The target was excisionase.

Target sequence: MEQIKLSEKAERALILSQLNENSAMIIDLDDVALILNCGYDYVQSKISKKPGFPEPVQGINGKSVLFKSGDVIRWVNRQARTRKN

Starting binder sequence: PSKEQADHVLELHKERIALWKFFYVEDNAAGASPEERAEVIAEAERLGAKQLKEAEAIYQELLNN

This is the structural model for those sequences.
């Protein structure tokens, strides 16, 4: 393949940038990590455990954990709002 | 992607890195002495700068494609 194509990470970041608090796209923990620009392990061990973090839409043990993207964006926005002062 | 779209991605990344730095300090400096807290803050800033470099790389990729 020629190198003029976007990487998967860059393409995904562009897609995720279009989400808002009403979005219905289903996302996983890797997507949450990309949204927060941090490591997957930090999201799994710390972010997903924080008060008010959205409940998964499908909680399959040992499998992908999925979220409604609008709920994640709403949570992120509220976290940022409480800390801007 | 347009320049406007790329700019938006970068601005979102910057906002999210700032939030992540707050989380890092909260998670790692709970009950810390002032000296320990200062060290945690410095580490958060170092890590945030690394994350910003990664975000800037994505931005450049978007601008160049």
């Amino acid at each position: 393949m020629e190198q003029i194509k976007l990487s998967e990470k860059a393409e995904r970041a562009l897609i995720l940038s279009q989400l808002n608090e009403n979005s219905a796209m289903i996302i996983d923990l890797d997507d949450v990590a990309l949204i927060l620009n941090c490591g997957y392990d930090y999201v799994q061990s710390k972010i997903s455990k924080k008060p008010g973090f959205p409940e998964p839409v499908q909680g399959i043990n040992g499998k992908s954990v999925l979220f409604k993207s609008g709920d994640v964006i709403r949570w992120v926005n509220r976290q940022a709002r409480t800390r801007k002062n | 992607p347009s320049k406007e779209q790329a700019d938006h991605v970068l601005e979102l990344h910057k906002e999210r890195i700032a939030l992540w730095k707050f989380f890092y300090v909260e998670d790692n400096a709970a009950g810390a002495s002032p000296e320990e807290r200062a060290e945690v803050i410095a580490e958060a800033e170092r890590l945030g700068a690394k994350q910003l470099k990664e975000a800037e790389a994505i931005y450049q990729e978007l601008l160049n494609n």

All structures and effects reported here were computed rather than measured, and real binding may differ.

The first mutant, Q5M+D27F+I58Y, was strongly disfavored by the calculation and could not be placed reliably on the target. In helix 1 of the parent, Q5 had only grazed the target, whereas D27 had hydrogen-bonded to target Y42 and formed a salt bridge with target K50, neither of which phenylalanine can do. I58, in helix 2, had rested against target K9 and A10.

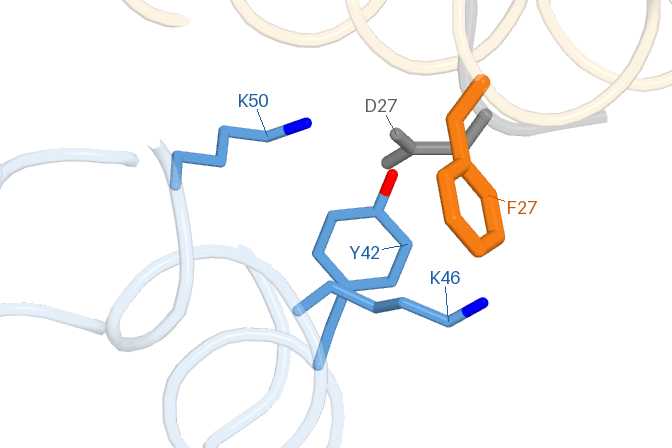
D27F, superimposed on the parent's pose, near target Y42, K46 and K50, with the old side chain gray, the new one orange and target residues blue. In every panel, a dashed line is a polar contact in that particular model; some don't hold up in repeat predictions, and the text doesn't count them.

F23L ranked worse than the parent. The helix 1 phenylalanine had lain among target I47, K50, W75, Q79 and R83, but leucine reached only K50. The smaller side chain probably left this site underfilled.

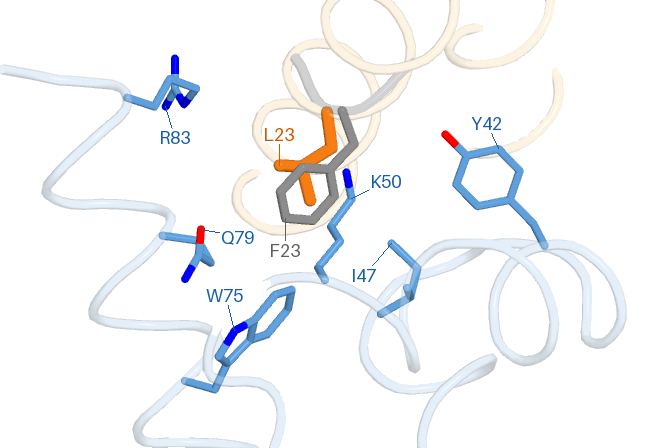
F23L with target I47, K50, W75, Q79 and R83.

V9Q+F23T+I58M was predicted to be highly deleterious, and its binding mode was uncertain. It replaced the aromatic ring at position 23 with a small polar group, while altering the binder's hydrophobic contacts from V9 to target L14 and S17 and from I58 to target K9 and A10. Their separate costs were unresolved.

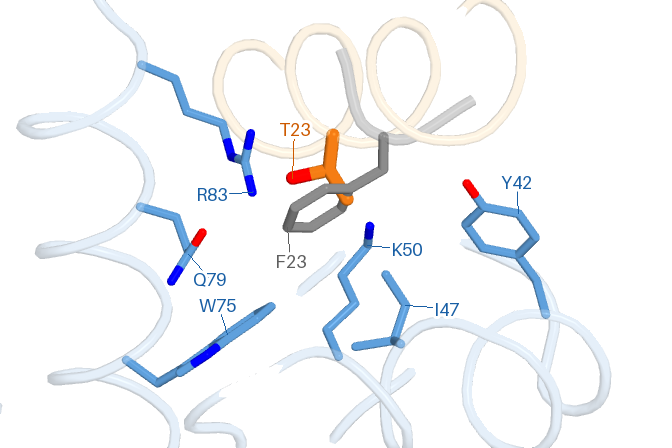
F23T with target I47, K50, W75, Q79 and R83.

W20F+F23L+E61D was predicted to be neutral, and the parent was retained. Binder F20 touched target C38 and Y42 as tryptophan had, and L23 again reached only target K50. In helix 2, the shorter D61 kept a hydrogen bond to target S7 but lost the one to its backbone. The contacts did not explain why F23L was tolerated in this combination.

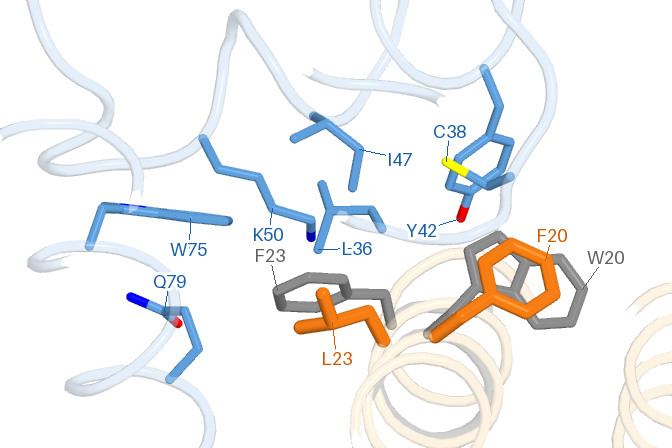
F23L and W20F with target C38, Y42, I47, K50 and W75.

For L19K+E26V+E61L, the predicted effect was strongly negative, and no reliable complex emerged. The mutations put a charge where binder L19 had packed against target Q79, and removed the carboxylates that had paired with target R83 (E26) and hydrogen-bonded to target S7 (E61). Any of these changes could have contributed.

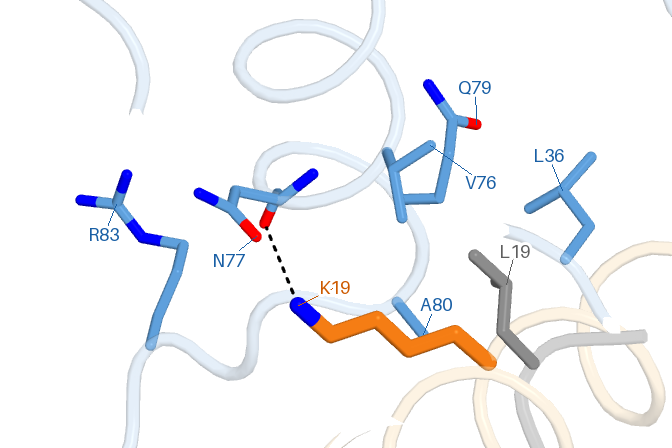
L19K with target V76, Q79, A80 and R83.

D7E+W20F+S33D ranked level with the parent and was not adopted. Binder positions 7, in helix 1, and 33, in the connecting loop, had no persistent target contact before or after. F20 preserved the packing on target C38 and Y42, suggesting that a single aromatic ring sufficed.

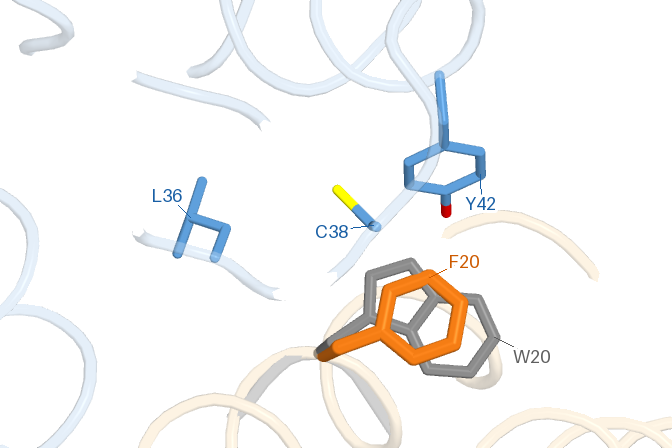
W20F with target L36, C38 and Y42.

H8T+R16Y+E61W was disfavored by the calculation. Binder T8 lost the histidine's packing and hydrogen bond at target S17, while Y16 kept the arginine's contacts with target I35, L36 and V76. W61 extended to target E11 but gave up the hydrogen bonds to target S7. The added bulk may not have compensated for the lost polar contacts.

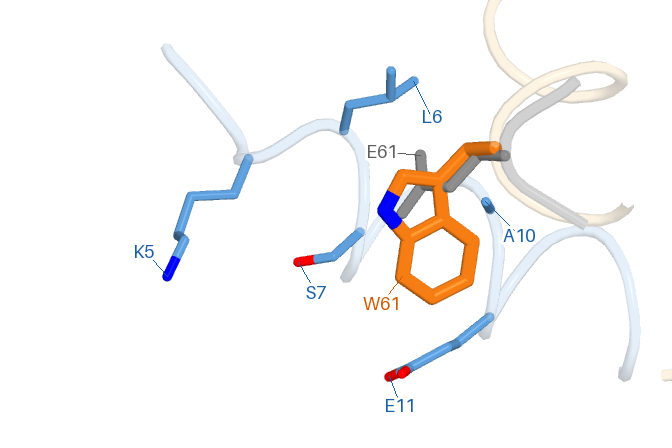
E61W with target L6, S7, A10 and E11.

V9M left the ranking essentially unchanged and was not kept. The longer helix 1 side chain traded target L14 for A13 while still touching S17, apparently an even exchange. Binder H13 gained hydrogen bonding to target N37, and binder Q51 lost it.

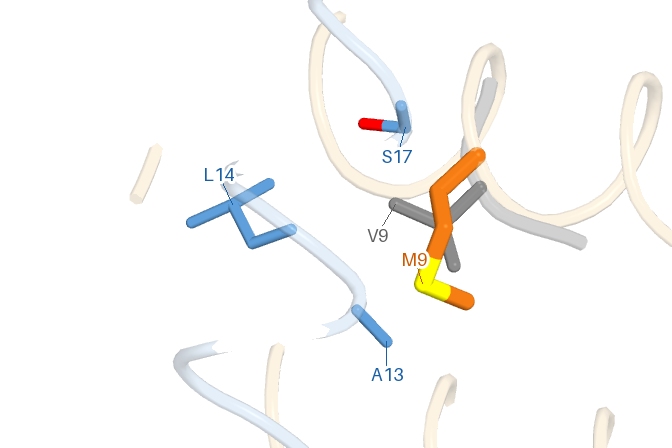
V9M with target A13, L14 and S17.

R16N was predicted to weaken binding greatly. In the middle of helix 1, arginine had stretched across target I35, L36 and V76. Asparagine hydrogen-bonded to the backbone of I35 but packed only against L36. Arginine's long aliphatic stem probably covered this hydrophobic patch in a way that a short amide could not.

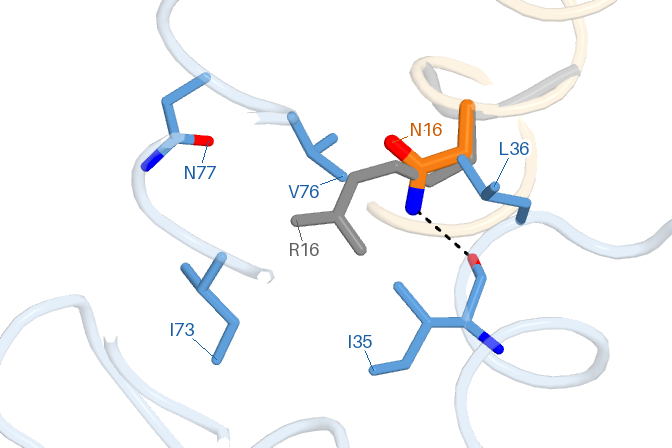
R16N with target I35, L36 and V76.

Q5Y+F22Y+Q51H ranked far worse. Binder position 5 remained marginal to the interface, Y22 kept its packing on target R83 and added a hydrogen bond to that residue's backbone, and H51 in helix 2 still hydrogen-bonded to target N37. These modest differences did not account for the drop.

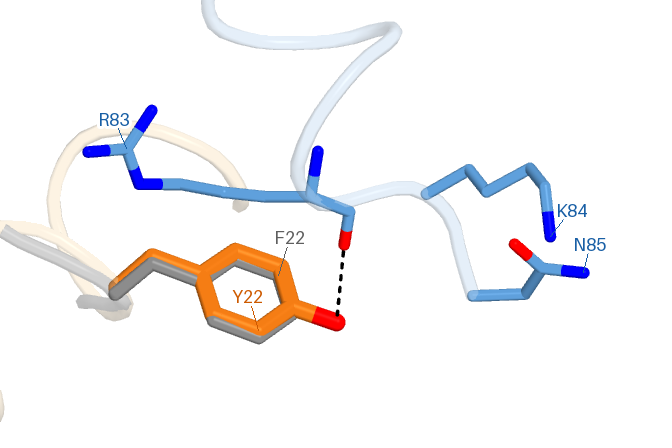
F22Y with target R83, K84 and N85.

H13R was favored by the calculation and became the parent. The helix 1 histidine had made only glancing contact with target A13, L34 and N37. Arginine hydrogen-bonded both to the backbone of L34 and to N37, so its greater reach and hydrogen-bond donors were the likely source of the gain. Binder W20 meanwhile lost its packing on target Y42.

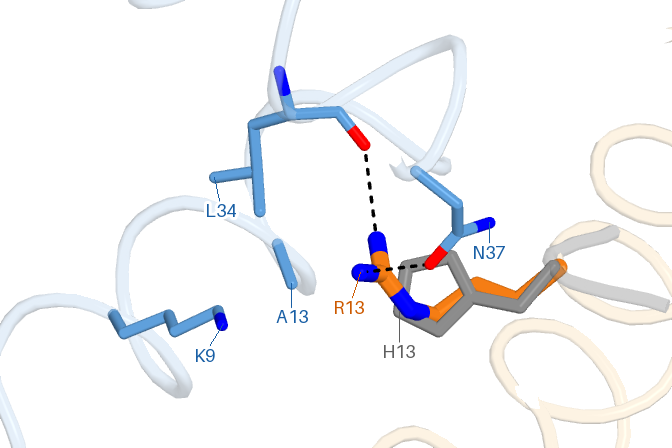
H13R with target A13, L34 and N37.

F23L, tested in the new parent, was predicted to be deleterious. Leucine again retained only target K50, and the salt bridge from binder E26 to target R83 also disappeared. This supported a preference for the aromatic ring at position 23.

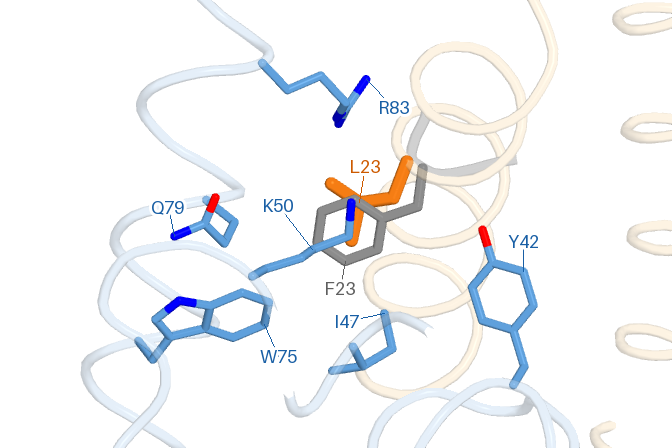
F23L in the H13R background with target I47, K50, W75, Q79 and R83.

The predicted effect of R13Q+Y24M+N65W was strongly negative. Binder Q13 lost the hydrogen bonds to target L34 and N37, a plausible but not isolated cause. M24, like the tyrosine before it, only brushed target Y42, and the C-terminal W65 kept target L6 but lost K5.

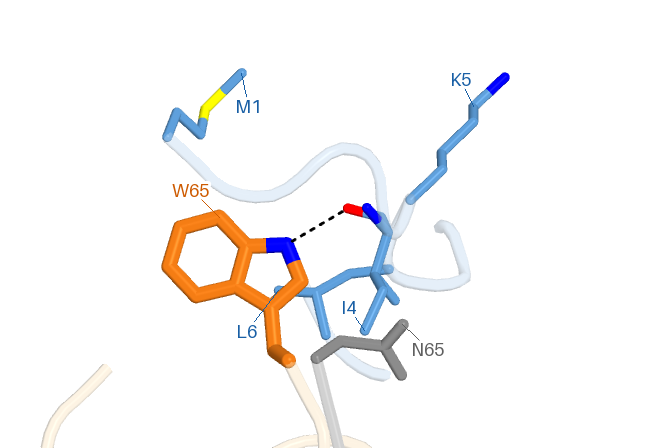
N65W with target I4, K5 and L6.

W20F+F22Q+Q51E was predicted to strengthen binding and was carried forward. Binder F20 restored packing on target Y42 alongside C38, Q22 lay against target R83 as phenylalanine had, and E51 packed on target N37 instead of hydrogen-bonding to its backbone. Binder Y24 and D27 also settled against Y42, and binder E54 formed a salt bridge with target K9. A closer fit around Y42 may have helped, but no single mutation could be credited.

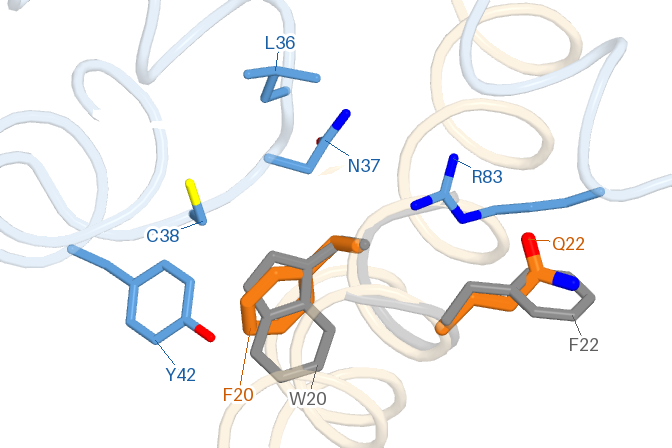
W20F and F22Q with target C38, Y42 and R83.

R13Y+E26L+N65M ranked far below this parent. Binder Y13 kept the hydrogen bond to the backbone of target L34 but only packed against target N37. L26 touched target R83 without being able to pair with its charge, and M65 shifted from target K5 to I4 while keeping L6. The lost polar interactions probably outweighed the nonpolar ones that replaced them.

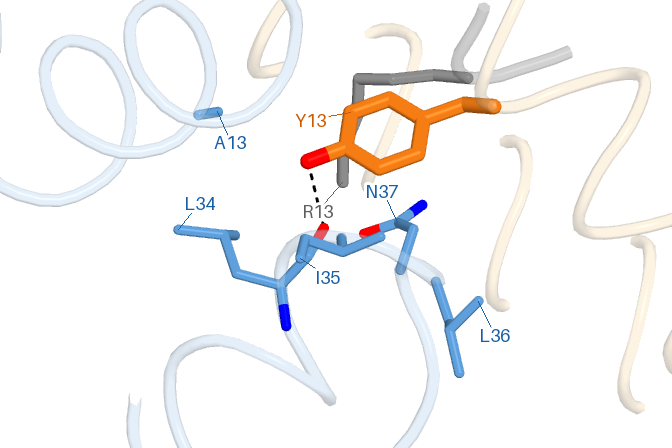
R13Y with target A13, L34 and N37.

The calculation disfavored R13H+Y24W+E26K. Histidine at binder position 13 packed on target N37 but lacked the arginine's hydrogen bonds. K26 brought a like charge near target R83 and made no lasting contact. W24 stayed against target Y42 and added a hydrogen bond through its own backbone, which apparently did not offset these losses.

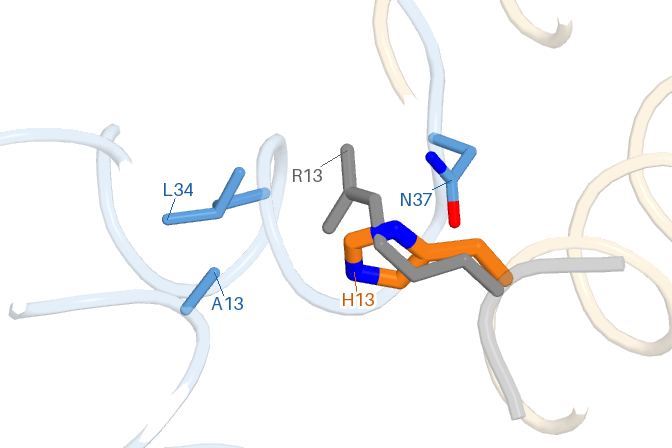
R13H with target A13, L34 and N37.

L12Y was predicted to weaken binding. Both side chains packed against target S17 from helix 1, and binder L19 gained a contact with target A80, so the contacts offered no clear explanation.

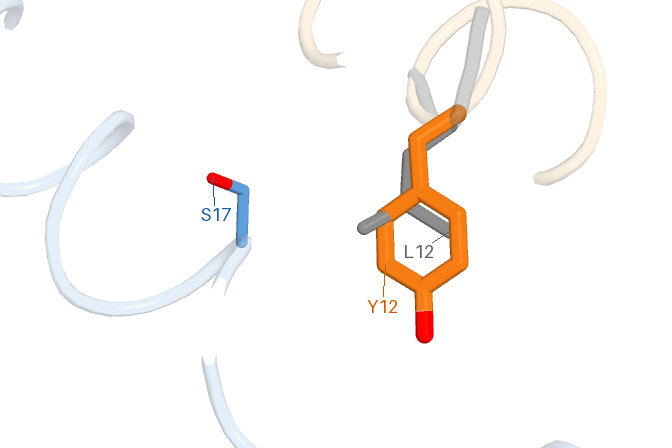
L12Y with target S17.

The best design overall was H13R+W20F+F22Q+Q51E, which ranked far better than the starting binder and had a confidently predicted interface.

Final binder sequence: PSKEQADHVLELRKERIALFKQFYVEDNAAGASPEERAEVIAEAERLGAKELKEAEAIYQELLNN

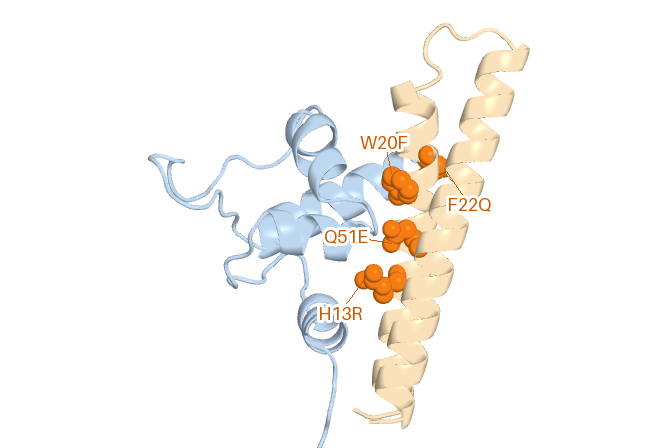
The final complex, with the target pale blue, the binder pale orange and the side chains that differ from the start shown as orange spheres.

Taken together, the predictions favored a binder whose first helix combined broad packing with well-placed polar groups. Single mutations gave the clearest evidence: arginine at binder position 13 to hydrogen-bond with target L34 and N37, a long side chain such as arginine at 16 to cover target L36 and V76, and phenylalanine at 23 to fill the site lined by target I47, K50, W75, Q79 and R83. Leucine was preferred to tyrosine at position 12, whereas position 9 accepted valine or methionine.

Support for the other positions came from combined mutations and was less certain. It favored an aromatic ring at binder position 20 against target C38 and Y42, acidic residues at 26 and 27 opposite target R83 and K50, and hydrogen-bonding side chains at 8 and 61 for target S17 and S7. The changes to avoid, according to the predictions, were shortening the side chains at 16 or 23, replacing R13, and exchanging the interface carboxylates for hydrophobic or positively charged groups.